# Fitting a nanobody to an acidic carrier domain

A binder for this site on a carrier domain-containing protein from Actinomycetes faced a mixed chemical problem. Hydrophobic side chains lay among aspartates and glutamates on a largely helical surface. Covering nonpolar groups is generally favorable, but taking water away from a neighboring carboxylate is costly. All structures and outcomes described here were computed predictions, plausible but untested by experiment.

Target sequence: MTFSPNQRAAGQLRPWLQDRVADFTDRDPATIDTAAPLADLGLDSVYALALCGEIEDHLGVSLEPTIVWDHPTIDALTEYLCGLPVEAGT

Starting nanobody: EVQLLESGGGLVQPGGSLRLSCAASGFTFKILLESWVRQAPGKGPEWVSGILGKGGRLYYADSVKGRFTISRDNSKNTLYLQMNSLRAEDTAVYYCAKVVRISERRFKQYRGQGTLVTVSS

Backbone model:
Amino acid sequence: MTFSPNQRAAGQLRPWLQDRVADFTDRDPATIDTAAPLADLGLDSVYALALCGEIEDHLGVSLEPTIVWDHPTIDALTEYLCGLPVEAGT
Amino acid sequence: EVQLLESGGGLVQPGGSLRLSCAASGFTFKILLESWVRQAPGKGPEWVSGILGKGGRLYYADSVKGRFTISRDNSKNTLYLQMNSLRAEDTAVYYCAKVVRISERRFKQYRGQGTLVTVSS
Repeated sequence: MTFSPNQRAAGQLRPWLQDRVADFTDRDPATIDTAAPLADLGLDSVYALALCGEIEDHLGVSLEPTIVWDHPTIDALTEYLCGLPVEAGT
Repeated sequence: EVQLLESGGGLVQPGGSLRLSCAASGFTFKILLESWVRQAPGKGPEWVSGILGKGGRLYYADSVKGRFTISRDNSKNTLYLQMNSLRAEDTAVYYCAKVVRISERRFKQYRGQGTLVTVSS
């Protein structure tokens, strides 16, 4: 499966991540502060790993689970993911 | 009733090996993540390894890569962690943890009681 560049645009990816974090933390997506550390939103290390798997499935890429610790906010994670190579060559 | 039961912990010298088991019962929902988490005395929980999704993608923390192997025996409904080349810093209570989807937008995490691994000369 390949993804279009628009699926990685910040305007598409940030709301998608908000929805996923809201689902894992049982919160309204509108209340999620995208600049807050994921741990402060209630996302523990086990749920963070599950989130990494959801991102891999969504984007069709392989990721190190350390990305959720290295980029510990939705904003930072969005920026990192937007910078990844398109799947066709990697 | 969902239950997770870890076993296989014990006292071992540095360089030794142990195999942990996590027997699961009562799961009626799709499991999204099967994982091992450890907690050393006086420290917060640290993830160790996981099996993610239907494809069984394996994850390991950098601190255990090459030494630990996670596996699953679906016929016994049991998750394993083979730990080789053990070090003093691996001393911790090891928990198995599973994430399930209980509905379209709801998830739940289950964790066992833990099994103690002590690595000491």

Residues are numbered sequentially along each chain, not by an antibody convention.

In the starting model, the binder's Leu33, Trp47, Ala97 and Val99 covered a patch formed by target Val46, Tyr47, Leu49, Pro65 and Trp69. The binder's CDR2 loop lay near target Glu56, and CDR3 reached target Asp23 and Phe24. A script chose the replacements, applying each set to the best design so far.

## The hydrophobic patch

The first design combined L33W, G50F and V99S. Binder Leu33 had rested on target Val46 and Leu49, and Val99 on target Tyr47, while Gly50 had no steady partner. The set was predicted to be harmful, and the binder could not be placed reliably. Crowding by the larger rings or loss of valine's nonpolar surface may have been responsible.

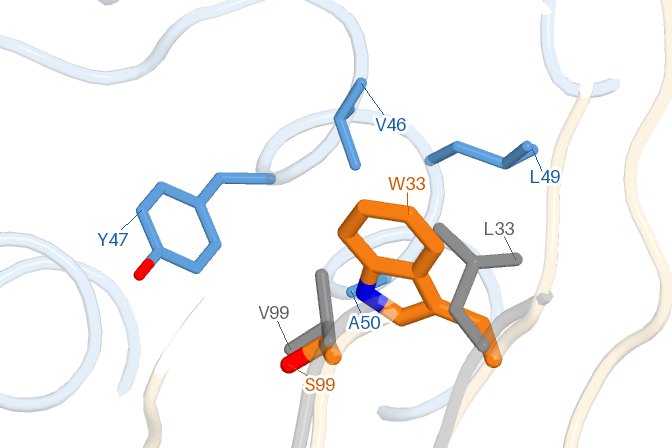
L33W and V99S laid onto the earlier pose near target Val46, Tyr47, Leu49 and Ala50, with old side chains gray, new ones orange and target residues blue. Dashes in these pictures mark polar contacts in a single prediction; a bond that most other predictions lack is treated as absent in the text.

Next came R105K and Q109Y. Binder Arg105 had formed a salt bridge with target Asp23. Binder Gln109 had lain against target Val46 and Tyr47, with a hydrogen bond to Asp44 and a backbone hydrogen bond to Tyr47. The pair was expected to reduce affinity, so the starting design stayed. No dependable pose emerged to explain why.

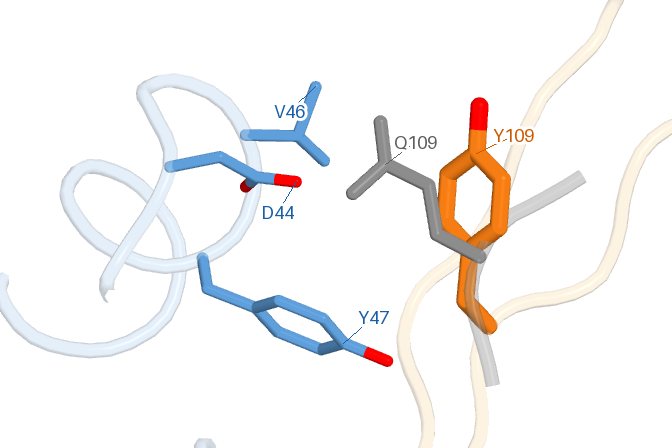
Q109Y beside target Asp44, Val46 and Tyr47.

## The acidic rim and its nonpolar neighbors

L52F and F107R replaced a leucine that touched target Gly53 and a phenylalanine that lay on target Asp23 and Phe24. Together they were predicted to stabilize the complex greatly, and both were carried forward. Binder Arg107 kept the old packing and added salt bridges to target Asp23 and Glu54, despite the target's nearby Arg20. Binder Phe52 reached target Pro65, while binder Leu32, Leu33 and Lys54 gained contacts with target Glu54, Ala50 and Asp57, respectively. Arginine plausibly suited the rim because its stem could pack while its tip paired with acids, but the credit could not be divided between the replacements.

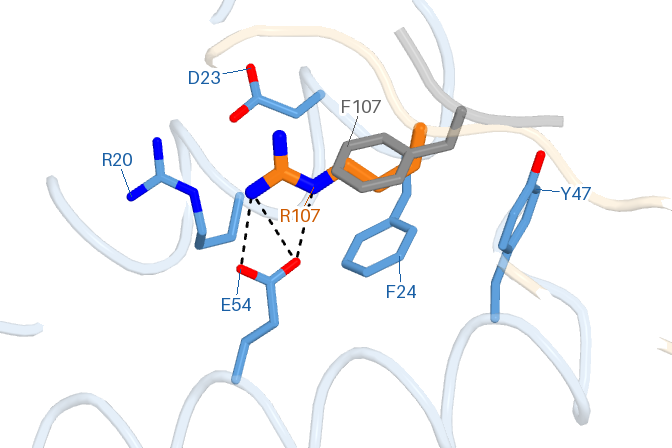
F107R among target Arg20, Asp23, Phe24, Tyr47 and Glu54.

L33V and R107W changed that arginine and the leucine covering target Val46, Leu49 and Ala50. Predicted affinity fell. Binder Val33 no longer reached target Val46, and Trp107 packed on the rim without salt bridges. Either loss could have mattered, even though binder Arg101 now paired with target Glu54.

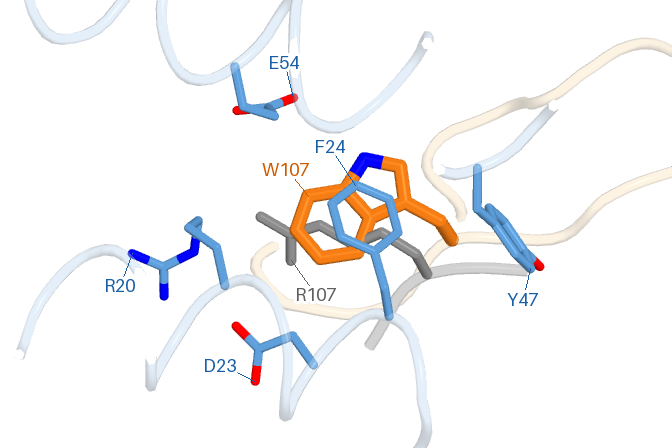
R107W with target Arg20, Asp23, Phe24 and Glu54.

Another design altered the same leucine through L33F and added G53F, where the binder's glycine had grazed target Gly53 and Asp57. This was predicted to destabilize the complex. Binder Phe33 kept leucine's partners, but Phe53 found none, and neighboring Phe52 and Lys54 lost their packing on target Pro65 and backbone hydrogen bond to target Asp57, respectively. The added bulk may have displaced CDR2.

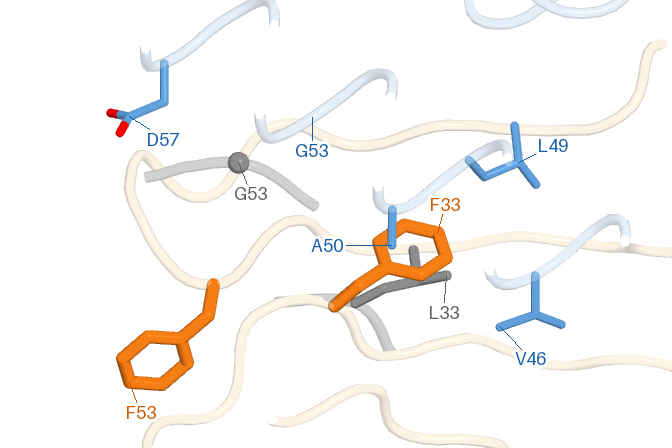
L33F and G53F near target Val46, Leu49, Ala50, Gly53 and Asp57.

E104H and Q109I replaced a glutamate in slight contact with target Asp23 and the glutamine bonded to target Asp44 and Tyr47. A large drop in affinity was expected. Binder His104 remained peripheral, while Ile109 still lay on target Val46 and Tyr47 but made neither hydrogen bond. This suggested that packing alone was insufficient at position 109.

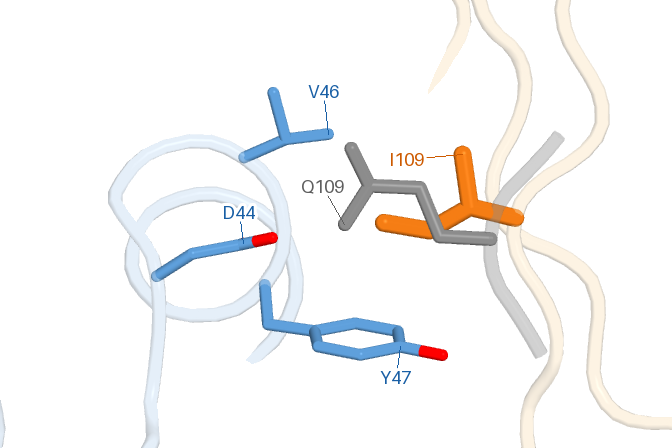
Q109I beside target Asp44, Val46 and Tyr47.

K54R and K108S changed the lysine that made a backbone hydrogen bond to target Asp57 and another that brushed target Tyr47. The design was predicted to be harmful. Both new residues preserved those contacts, although binder Ala97 lost touch with target Val46. The local contacts did not explain the result.

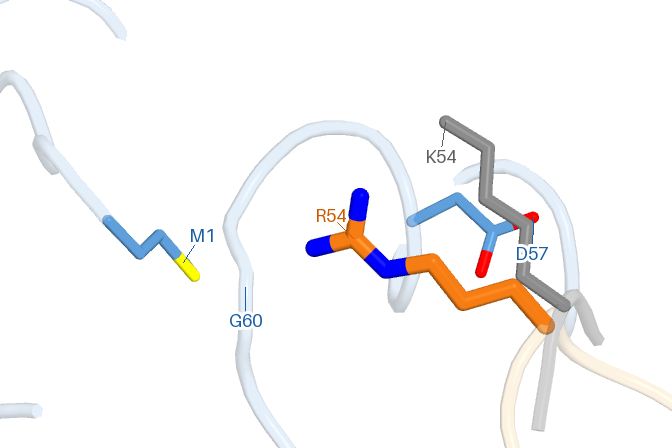
K54R near target Met1, Asp57 and Gly60.

L33I, K54E and R107F altered the leucine on the hydrophobic patch, the lysine at target Asp57 and the arginine bridging target Asp23 and Glu54. They were predicted to destabilize the complex severely. Binder Ile33 missed target Val46, binder Glu54 had no lasting contact, and Phe107 retained only target Phe24. Lost packing and a more negative binder facing an acidic surface were both likely contributors.

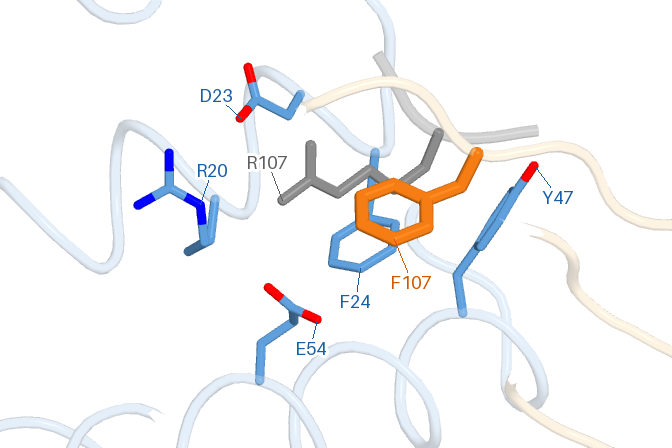
R107F among target Arg20, Asp23, Phe24, Tyr47 and Glu54.

R107F was then combined with G53R and K108W, at positions that had only skimmed target Gly53 and Asp57, and target Tyr47, respectively. Affinity was expected to fall sharply. Binder Arg53 found no steady partner, Trp108 stayed marginal, and Phe107 lay on target Asp23 and Phe24 without charge pairing. New salt bridges from binder Arg101 and Arg105 apparently could not offset that loss and the weakened CDR2 contacts.

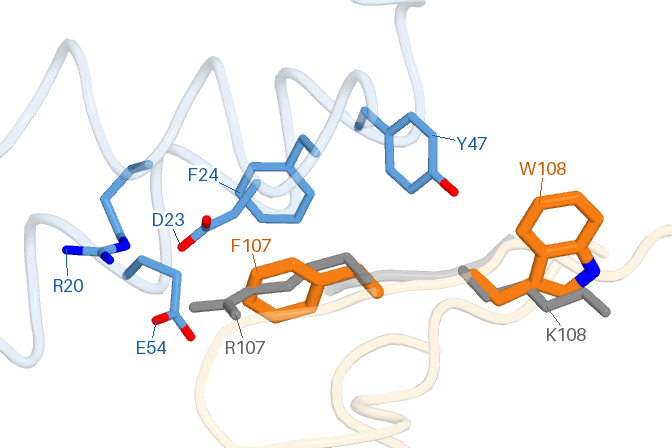
R107F and K108W with target Asp23, Phe24, Tyr47 and Glu54.

## The loop margins and the CDR3 arginines

K30E, K54P and I102V spanned all three binder loops. Of the old residues, only Lys54 had touched the target steadily, at Asp57. The combination was predicted to be helpful and became the best design so far. None of the new residues made a steady contact, but binder Phe52 shifted from target Pro65 to Ala50 and Glu54, and binder Trp47 regained target Trp69. Proline restricts the backbone and might have settled CDR2 favorably, although its effect was not isolated.

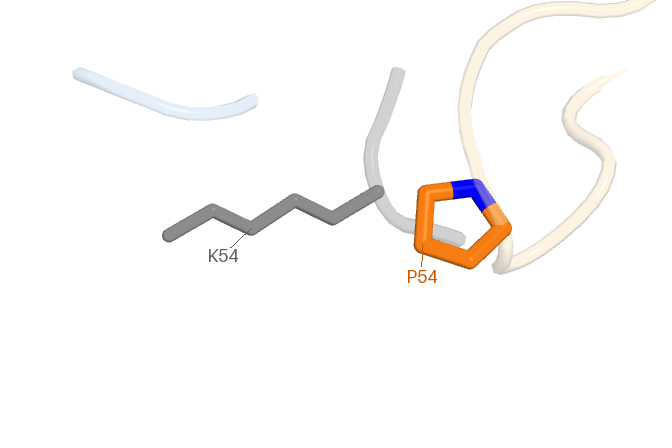
K54P with the old binder laid onto the new pose and no target residue close enough to draw.

On this background, R105K, R106Y and R107V replaced a run of arginines. Binder Arg105 had paired with target Asp19, Arg106 with target Asp26, and Arg107 with target Asp23 and Glu54. The change was predicted to be very harmful. All those salt bridges vanished, although Val107 still packed. Binder Arg101 picked up target Asp23 and Glu54, but this apparently did not replace the wider network.

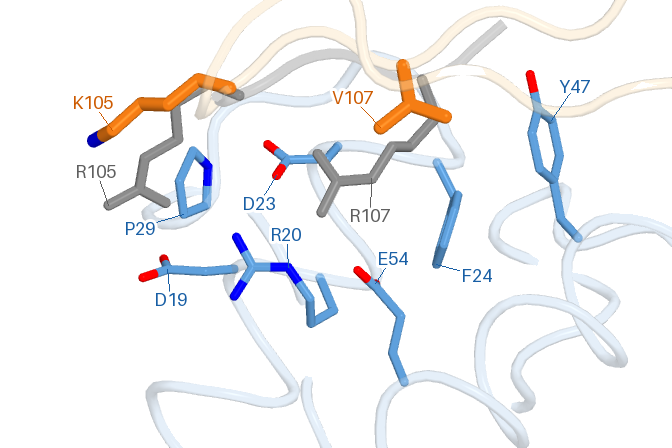
R107V and R105K near target Asp19, Arg20, Asp23, Phe24 and Glu54.

E34M, E104P and R107F replaced a glutamate with no steady contact, another at the fringe of target Asp23, and the bridging arginine. Reduced affinity was expected. Binder Phe107 preserved the packing but lost the salt bridges and a backbone hydrogen bond with target Asp23, while binder Val99 left target Ala50. The missing polar contacts offered a likely, though unisolated, cause.

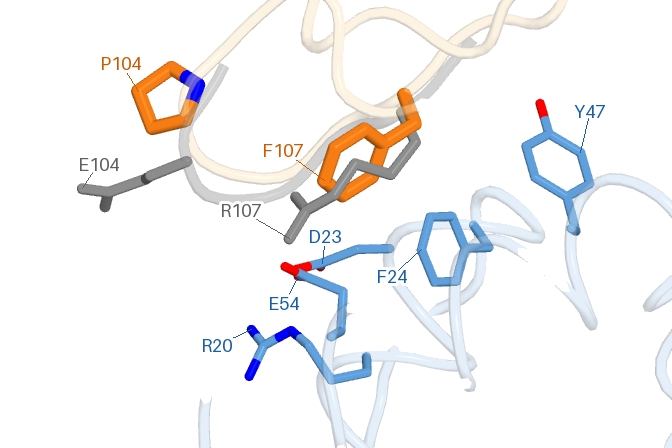
R107F and E104P beside target Arg20, Asp23, Phe24 and Glu54.

F52Y, R106P and R107F changed the ring lying on target Ala50, Gly53 and Glu54, together with the arginines paired with target Asp26, Asp23 and Glu54. The design was predicted to destabilize the complex. Binder Tyr52 gained a hydrogen bond to target Glu54 but left Ala50, and Pro106 and Phe107 stayed in contact without salt bridges. The lost charge pairing probably outweighed the new bond.

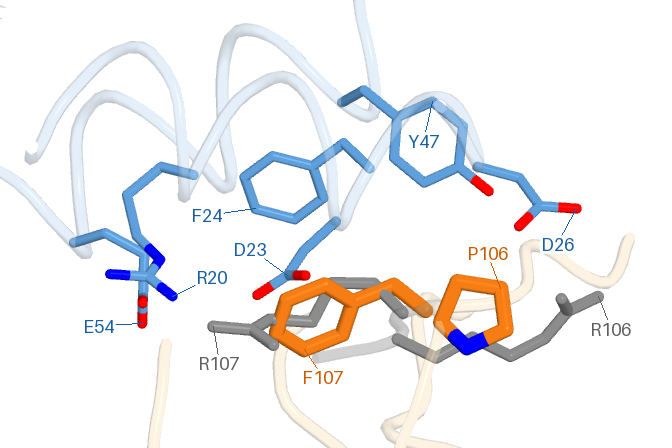
R107F and R106P with target Asp23, Phe24, Asp26 and Glu54.

## The central helix and its flanks

S35R, R57L and R105N came next. Binder Ser35 had lightly touched target Val46, Arg57 had formed salt bridges with target Glu56 and Asp57, and Arg105 had paired with target Asp19. A steep loss of affinity was predicted. With no reliable pose, the cause remained uncertain, but burying a large charged group near the patch and removing partners for the acids were both plausible penalties.

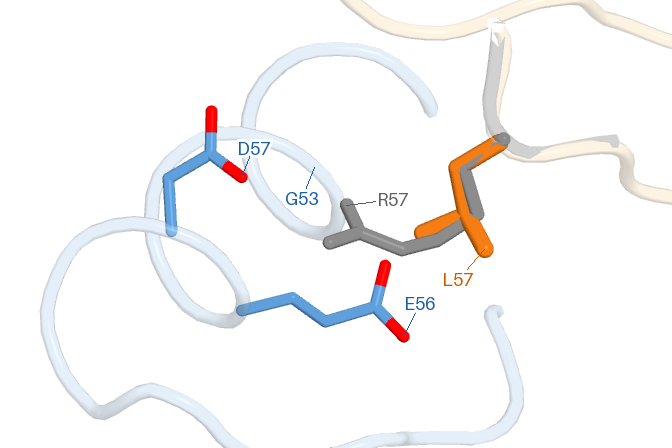
R57L laid onto the earlier pose near target Gly53, Glu56 and Asp57.

F52M, R106A and Q109W replaced the ring over target Ala50, the arginine at target Asp26 and the glutamine at target Asp44. These were predicted to be strongly harmful. The model again gave no trustworthy placement, so poor accommodation of tryptophan was only one possible explanation.

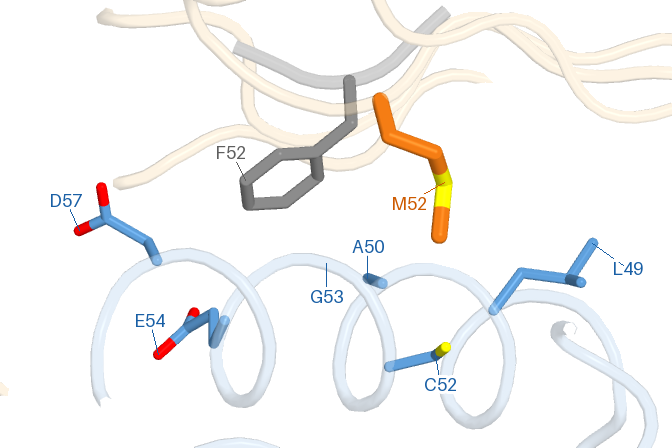
F52M near target Leu49, Ala50, Cys52, Gly53, Glu54 and Asp57.

F52L and Q109L put leucine in place of that same ring and glutamine. The pair was expected to reduce affinity greatly. Binder Leu52 only grazed target Leu49, and nearby Arg57 and Tyr59 of the binder lost contacts. Binder Leu109 kept its packing and the backbone hydrogen bond to target Tyr47, but not the bond to Asp44. Both poorer coverage of the helix and the missing polar partner may have contributed.

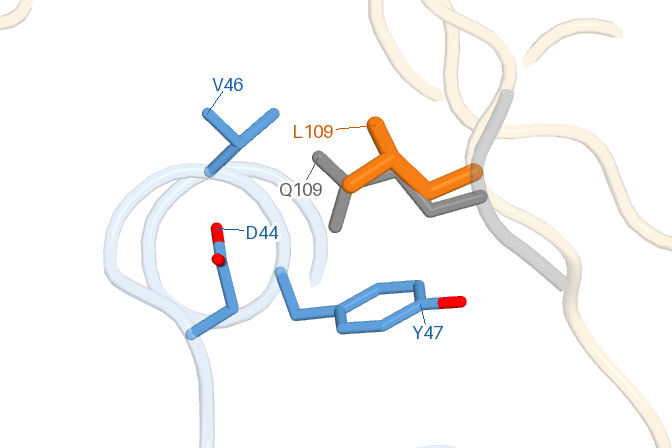
Q109L beside target Asp44, Val46 and Tyr47.

L32R and R107D replaced a leucine that scarcely reached target Glu54 and the arginine paired with target Asp23 and Glu54. The design was predicted to be harmless but no real improvement, and it was not kept. Binder Asp107 retained the packing and backbone hydrogen bond despite lying near the like-charged target Asp23. Binder Arg32 formed a salt bridge with target Glu54, and Val99 gained target Phe24. These gains may have compensated, although similar bridges from binder Arg101 had not rescued earlier designs.

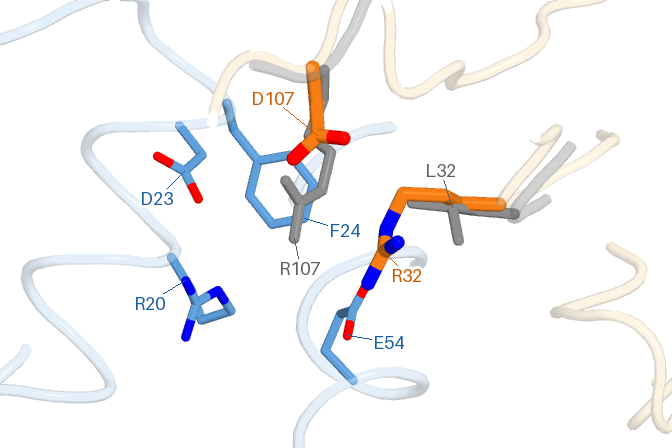
R107D and L32R with target Arg20, Asp23, Phe24 and Glu54.

## The whole interface

The best design overall carried K30E, L52F, K54P, I102V and F107R. Its interface was modelled with confidence, and it was predicted to form a far more stable complex than the starting nanobody.

Final sequence: EVQLLESGGGLVQPGGSLRLSCAASGFTFEILLESWVRQAPGKGPEWVSGIFGPGGRLYYADSVKGRFTISRDNSKNTLYLQMNSLRAEDTAVYYCAKVVRVSERRRKQYRGQGTLVTVSS

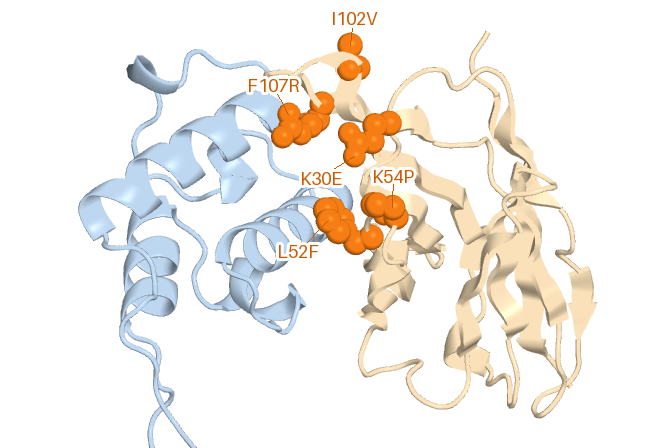
The final complex, with the target pale blue, the binder pale orange and side chains that differ from the start as orange spheres.

The predictions favored a closely fitted nonpolar center. Binder Leu33, Trp47, Ala97 and Val99 covered the patch around target Val46, Tyr47 and Leu49, and phenylalanine at binder position 52 extended that cover along the helix. Glutamine at position 109 both packed and hydrogen-bonded to target Asp44. Every design that replaced binder Leu33 or Gln109 fared worse, though always alongside other replacements.

Around that center, the predictions favored partners for the target's acids: binder Arg57 and Tyr59 for Glu56, binder Lys65 for Glu64, and binder Arg105, Arg106 and Arg107 for Asp19, Asp26, Asp23 and Glu54. Arginine suited position 107, and its removal was tolerated only in the design that put aspartate there and arginine at position 32. The predictions argued against crowding the hydrophobic patch, exchanging Gln109 for a hydrophobic residue, or trading the rim's salt bridges for packing alone.